The target was a cysteine-rich CPCC domain-containing protein from the Terrabacteria group.

Target sequence: MTSPTSSTDPSGRQGYSCPSCGYLTLRARAMYEICQVCGWEDTGQGDEDADEYRGGPNRVTLTEARENFRAIGASEERLLGQVRPPKDSEIPDHGR

Starting antibody Fv, with VH and VL each numbered sequentially: VH: QVQLVQSGAEVKKPGASVKVSCKAFGYTFTKYAIHWVRQAPGQGLEWVGWIYAKRGYTNYAQKFQGRVTMTRDTSISTAYMELSRLRSDDTAVYYCARLVLRGYPDNDGAYWGQGTMVTVSS VL: DIQMTQSPSSVSASVGDRVTIACRASQSVSYYLNWYQQRPGKAPQLLIYAATNLQSGVPSRFSGSGSGTDFTLTINSLQPEDFATYYCQQGAGISYTFGGGTKLEIK

The predicted pose of the binder on its target:
Amino acid sequence: MTSPTSSTDPSGRQGYSCPSCGYLTLRARAMYEICQVCGWEDTGQGDEDADEYRGGPNRVTLTEARENFRAIGASEERLLGQVRPPKDSEIPDHGR
Amino acid sequence: QVQLVQSGAEVKKPGASVKVSCKAFGYTFTKYAIHWVRQAPGQGLEWVGWIYAKRGYTNYAQKFQGRVTMTRDTSISTAYMELSRLRSDDTAVYYCARLVLRGYPDNDGAYWGQGTMVTVSS
Amino acid sequence: DIQMTQSPSSVSASVGDRVTIACRASQSVSYYLNWYQQRPGKAPQLLIYAATNLQSGVPSRFSGSGSGTDFTLTINSLQPEDFATYYCQQGAGISYTFGGGTKLEIK
């Protein structure tokens, strides 16, 4: 797997991409941090186990969270009232 | 390619209900929400609500809460909007659309149906 | 709901002119601001998504700018086909809202 694009930043403060929505909302991966943009709690799931339901804080698979975010703006419908748009600093480099 | 085809024009009396259909072609219907947007004659666009095709979740503009119901039938890739207790100021063209959501960095475009004229008159 | 205030409500301009249309949100919408063009009798068509990005097939004379609460659509060197109504639309909240529209007329 390729390295995270932000992992070598000299400042060490650039956020990591949320595996559900793609915005740079996480201070570190797999630390049970809740993405404030989509509501996904990062238990460490990624592409390799995106279809697995792991239980815990998320009620949906990562694949389902991605689909939901794309369609309705949150990882789960119940979270729609709790999420926010990304801050400027959370938007990935426009070079993509 | 992506196309949204709506049911034909309706003429209704005040107090009645209307149900407009929107059939989707050329994409995976269940991957997206369908939005409903209306436009009264000579007026601007007014968002009515959305339905997420896969799961049936809905969200309605506050103005329409309690009068609008959105449904879908995934087996025929069709969304529906029903508006009840019609008033003359509900006279408008009603569009269904697949709009751009919070999809940074993604953009799958925006696609609109042809519109359905609903006329409410005594 | 997030209120969208669009100005001016109408503008008269000549072919070749530069026109600027403003849109203001009642609270931050980040970059979730889209612009649509609507010709008479037609459904709206997407011009600009995410505040600044041209939709495929849209001429480069159209540009969008802004973030947060204040946004601008600029049309450089107006062409005859640009005389239409323009709408901004926020997609940041759980509800969407449109601006009131700006009718661009030839004169």

All structures and changes in binding were predicted computationally, and none was measured in the laboratory.

Step 1 introduced VH Y52→F; predicted target binding was diminished. In the starting design, this CDR-H2 tyrosine hydrogen-bonded to target N68 and lay against N68, A71 and I72 on a target helix. Phenylalanine retains the ring but lacks the hydroxyl, which suggests that the hydrogen bond mattered. The variant could not be placed reliably on the target, so its contacts were unknown, and the starting design remained the baseline.

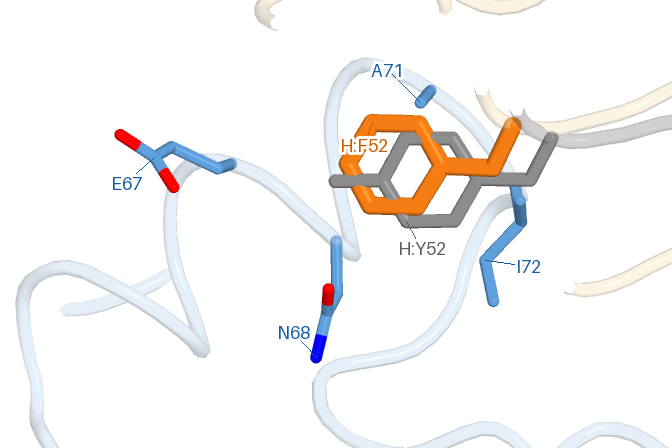
VH Y52→F, with the old side chain in gray, the new one in orange, and target E67, N68, A71 and I72 in blue. Each close-up shows one of several predicted models, with close polar atoms joined by dashes; some don't hold up in repeat predictions, and the text doesn't count them.

In step 2, VL S30→K was read as a probable large loss in predicted affinity. The CDR-L1 serine had rested against target P86 and hydrogen-bonded to its backbone. No dependable binding mode emerged for the variant, but a long, charged lysine is plausibly a poor replacement for a short hydroxyl group so close to the target backbone.

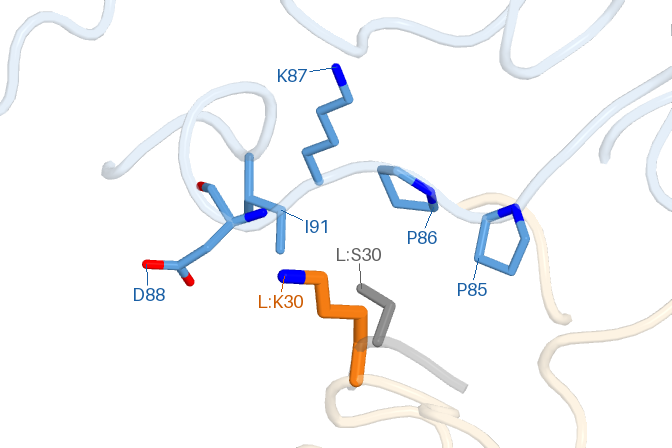
VL S30→K beside target P85, P86, K87, D88 and I91.

Step 3 evaluated VH L101→W, and this binder was predicted to bind more weakly than the baseline. The leucine, in CDR-H3, had packed against target R70. The much larger indole may not have fitted the same space, although the modelled complex was too uncertain to confirm a clash.

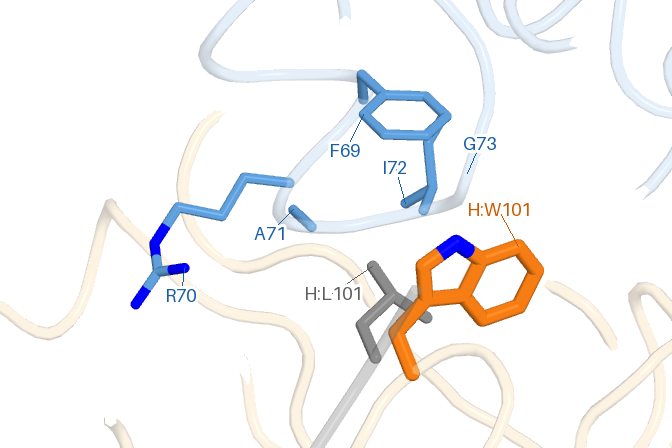
VH L101→W with the target segment from F69 to G73.

Step 4 made VH Y32→M; computed binding was greatly diminished. This CDR-H1 tyrosine had only grazed target A71, and the variant had no reliable placement, so the contacts did not explain the size of the loss. One possibility is that the ring supported the antibody's own loops.

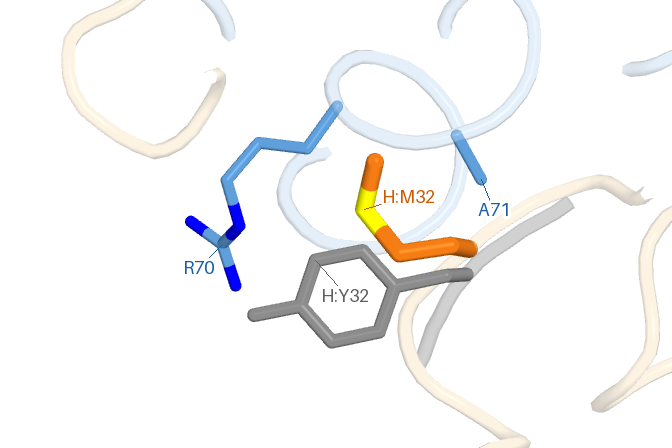
VH Y32→M near target R70 and A71.

For VL V29→E, in step 5, the prediction pointed to a large loss in affinity. The valine had no persistent contact with the target, and the variant's orientation was unresolved. This CDR-L1 position commonly faces inward, so a buried charge could have disturbed the neighbouring VL S30, Y31 and Y32, all of which touched the target.

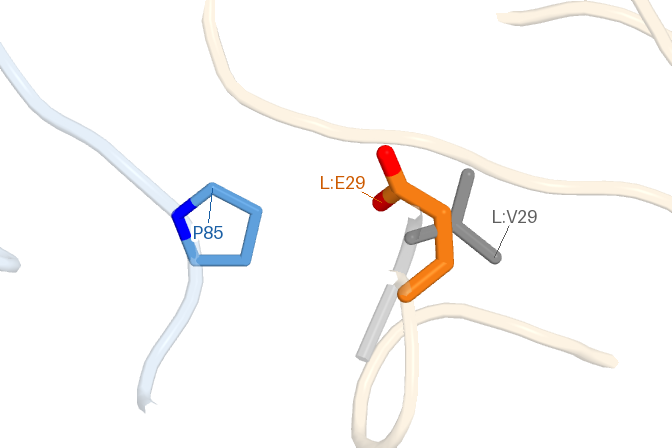
VL V29→E shown with target P85.

Step 6 evaluated VH R102→I together with VL I94→W, a combination expected to bind more weakly than the baseline. The CDR-H3 arginine had lain against target G73, and the CDR-L3 isoleucine against target L80. One substitution removed a charge and the other added bulk, but with both made at once and no trustworthy structure, the loss could not be assigned to either.

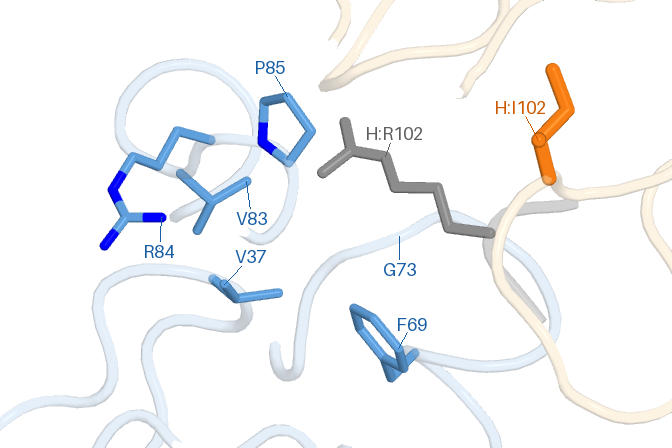
VH R102→I with target V37, F69, G73, V83, R84 and P85.

Step 7 introduced VL Y31→H; predicted target binding was enhanced. The CDR-L1 tyrosine had packed against target I91. Histidine kept that contact and also engaged target Y23 through both packing and a hydrogen bond, while elsewhere VL S67 gained a hydrogen bond to target D88. The smaller ring, whose nitrogens can donate or accept hydrogen bonds, appeared better suited to these target loops. This variant became the baseline.

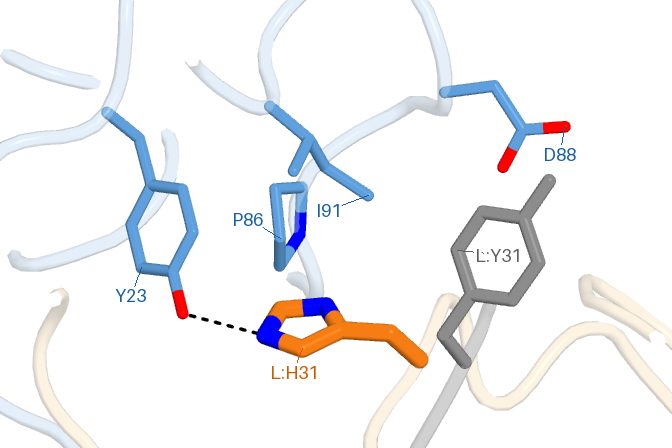
VL Y31→H among target Y23, P86, D88 and I91.

In step 8, VH R102→D registered as a large loss in computed affinity. In the new baseline, the arginine packed against target F69 and G73, shared a backbone-to-backbone hydrogen bond with target R70, and hydrogen-bonded to the backbone of target I72. Aspartate gave no credible complex. These target residues lie at the C-terminal end of a helix, where exposed carbonyls would be expected to favor a positive side chain over a short acidic one.

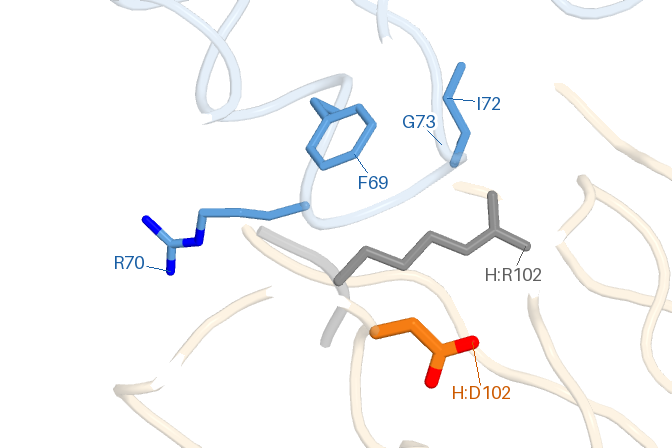
VH R102→D, laid onto the earlier design's pose, with target F69, R70, I72 and G73.

Step 9 evaluated VH R102→E, and this binder was predicted to bind far more weakly than the baseline. Its placement was also uncertain. Glutamate reaches further than aspartate but could not stand in for arginine at the helix end either, consistent with negative charge or the loss of side-chain hydrogen-bond donors being the difficulty.

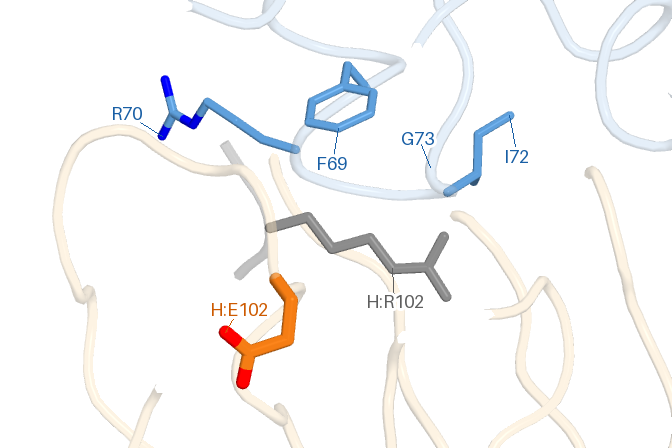
VH R102→E, superimposed on the earlier design's pose, beside target F69, R70, I72 and G73.

Step 10 combined VH Y52→L with VL Y32→R; modelled binding was greatly diminished. The VH tyrosine had engaged target N68, A71 and I72, while the VL tyrosine, in CDR-L1, had hydrogen-bonded to target Y23 and packed against target Y23, P85 and P86. Aromatic rings pack well against prolines, and removing a ring from each of two separate patches probably cost the interface its fit. The new contacts could not be established, nor the two effects separated.

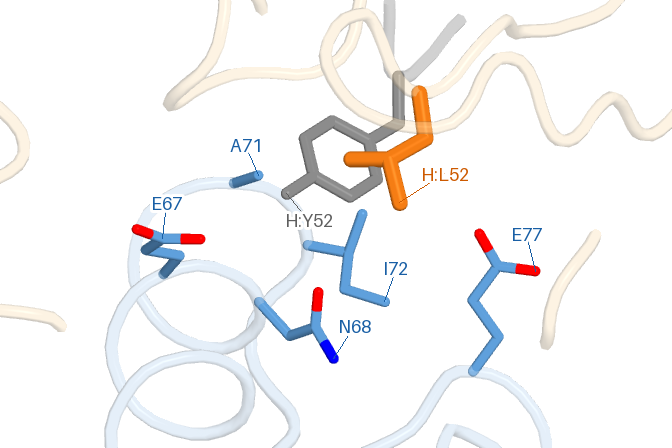
VH Y52→L with target E67, N68, A71, I72 and E77.

The prediction for VH Y52→D, in step 11, was a large drop in affinity. No well-defined complex was obtained. Aspartate lacks the ring that had covered target A71 and I72, and it would bring a negative charge near target E67, either of which could have contributed.

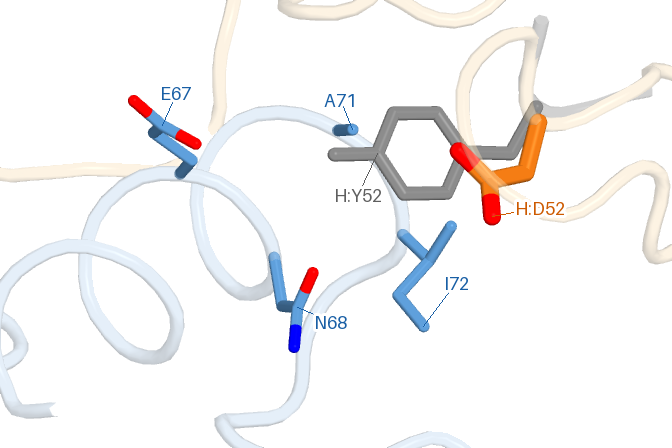
VH Y52→D beside target E67, N68, A71 and I72.

Step 12 evaluated VH Y52→N with VL S30→D, and the pair was computed to bind far more weakly than the baseline. The original residues had hydrogen-bonded to target N68 and to the backbone of target P86, respectively. Asparagine offers little nonpolar surface, and aspartate cannot normally donate a hydrogen bond as serine does. Either change could have been responsible, and the structure was too doubtful to distinguish them.

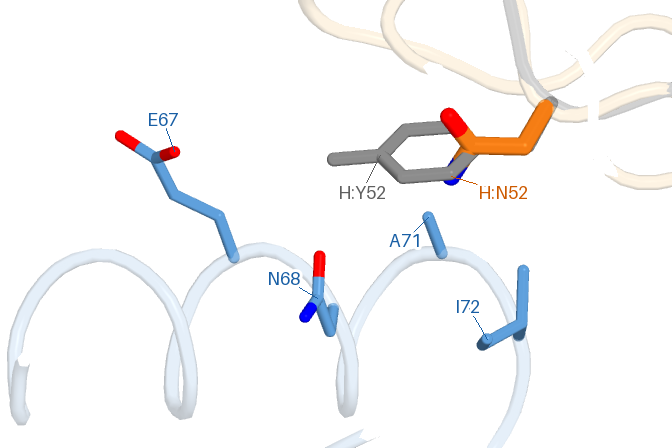
VH Y52→N, laid onto the earlier design's pose, with target E67, N68, A71 and I72.

Step 13 made VH Y52→T; predicted target binding fell sharply. The variant had no settled position on the target. Threonine carries a hydroxyl but is probably too short to reproduce the tyrosine's bond to target N68 or its packing on the helix. Alongside the milder loss with phenylalanine, this suggested that both the ring and the hydroxyl at its tip contributed.

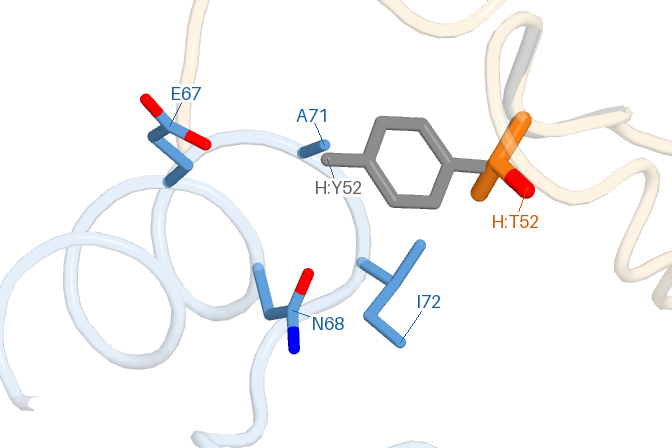
VH Y52→T, superimposed on the earlier design's pose, near target E67, N68, A71 and I72.

In step 14, VH W50→N with VH G103→V was read as a large loss in modelled affinity. The CDR-H2 tryptophan had covered the hydrophobic target residues I72 and L80, while the CDR-H3 glycine had lightly brushed target C21, Y23 and F69. Asparagine would give up nonpolar packing, and valine might crowd the target or distort the loop. Neither was tested alone, and the variant's contacts remained undetermined.

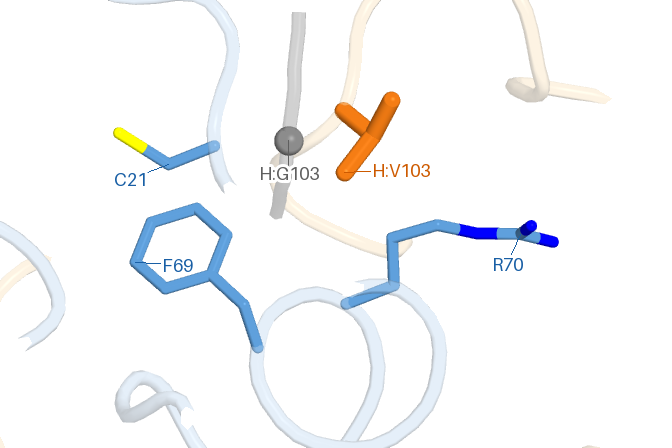
VH G103→V, laid onto the earlier design's pose, with target C21, F69 and R70.

Step 15 evaluated VH A33→T with VH R55→S, and this binder was predicted to bind far more strongly than the baseline. In CDR-H1, alanine had scarcely reached target A71, whereas threonine packed against it. In CDR-H2, the arginine's salt bridge to target E64 gave way to a hydrogen bond from serine to target E77. VH K54 also gained a hydrogen bond to target N68, and VH Y57 came against target L80 as VH W50 lost contact with it. A little more bulk at one position and less at the other may have seated the loops better, though neither substitution could be credited alone. Both joined VL H31 in the baseline.

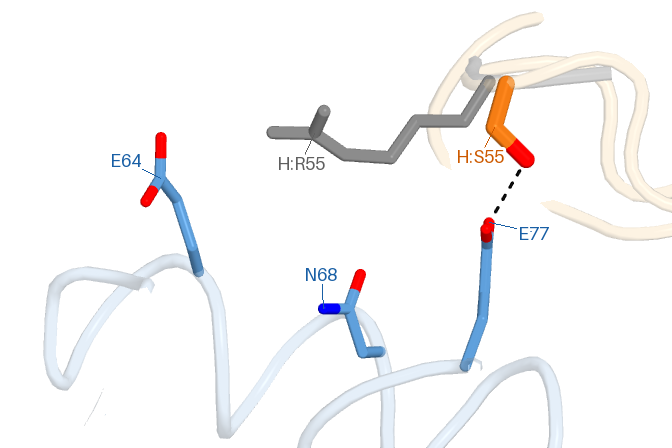
VH R55→S with target E64, N68 and E77.

Step 16 introduced VH Y104→M; predicted target binding was enhanced. In the baseline, this CDR-H3 tyrosine packed against target Y23 and P92. Methionine retained both contacts and added target G22, suggesting that a flexible nonpolar chain followed this loop surface better than a rigid ring. The gain came even though VH R102 lost its packing against target F69 and its hydrogen bond to the backbone of target I72. The substitution was kept.

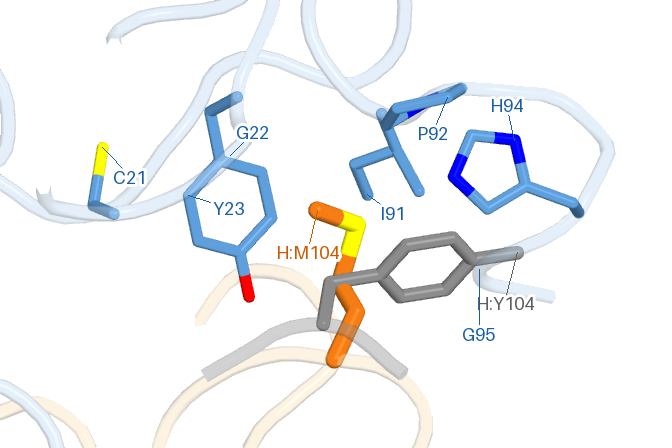
VH Y104→M among target C21, G22, Y23, I91, P92 and H94.

The best design of the series carried VH A33→T, VH R55→S, VH Y104→M and VL Y31→H. It ranked far above the starting design in predicted binding, and its interface was modelled with confidence.

Its sequences were: VH: QVQLVQSGAEVKKPGASVKVSCKAFGYTFTKYTIHWVRQAPGQGLEWVGWIYAKSGYTNYAQKFQGRVTMTRDTSISTAYMELSRLRSDDTAVYYCARLVLRGMPDNDGAYWGQGTMVTVSS VL: DIQMTQSPSSVSASVGDRVTIACRASQSVSHYLNWYQQRPGKAPQLLIYAATNLQSGVPSRFSGSGSGTDFTLTINSLQPEDFATYYCQQGAGISYTFGGGTKLEIK

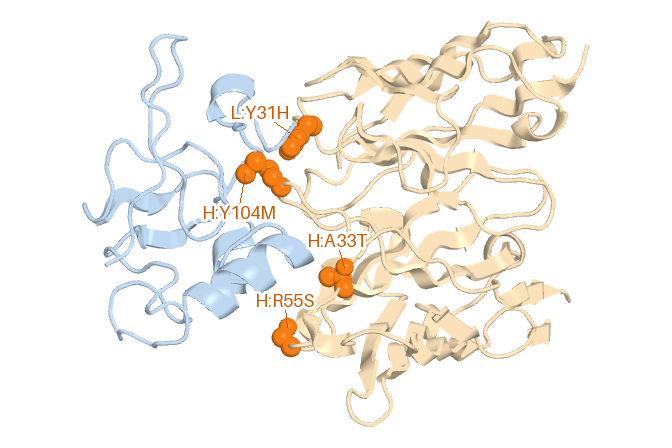
The whole final complex, with the target in pale blue, the binder in pale orange, and side chains that differ from the start as orange spheres.

Overall, the predictions favored a binder that held the target's helical region with VH and its adjacent loops with CDR-H3 and VL. Against target N68, A71 and I72, tyrosine at VH 52 outranked every replacement tried, apparently because it supplied both a ring and a hydroxyl. Around it, the best design paired the small polar residues VH T33 and S55, facing target A71 and E77, and used VH K54 for a salt bridge to target E67. VH W50 covered target I72 and again reached target L80, alongside VH Y57 and VL I94. Near target R70 and the helix end, leucine at VH 101 and arginine at VH 102 were preferred.

On the loops bearing target Y23, P85, P86, I91 and P92, the predictions favored a flexible nonpolar side chain at VH 104, a compact hydrogen-bonding ring at VL 31 and a small hydroxyl-bearing residue at VL 30, with VL Y32 retained against the prolines. They disfavored acidic residues at VH 102 and VL 29, lysine at VL 30, tryptophan at VH 101 and methionine at VH 32. The losses at VL 29 and VH 32 also argued against treating a position as free to change merely because it made little contact with the target.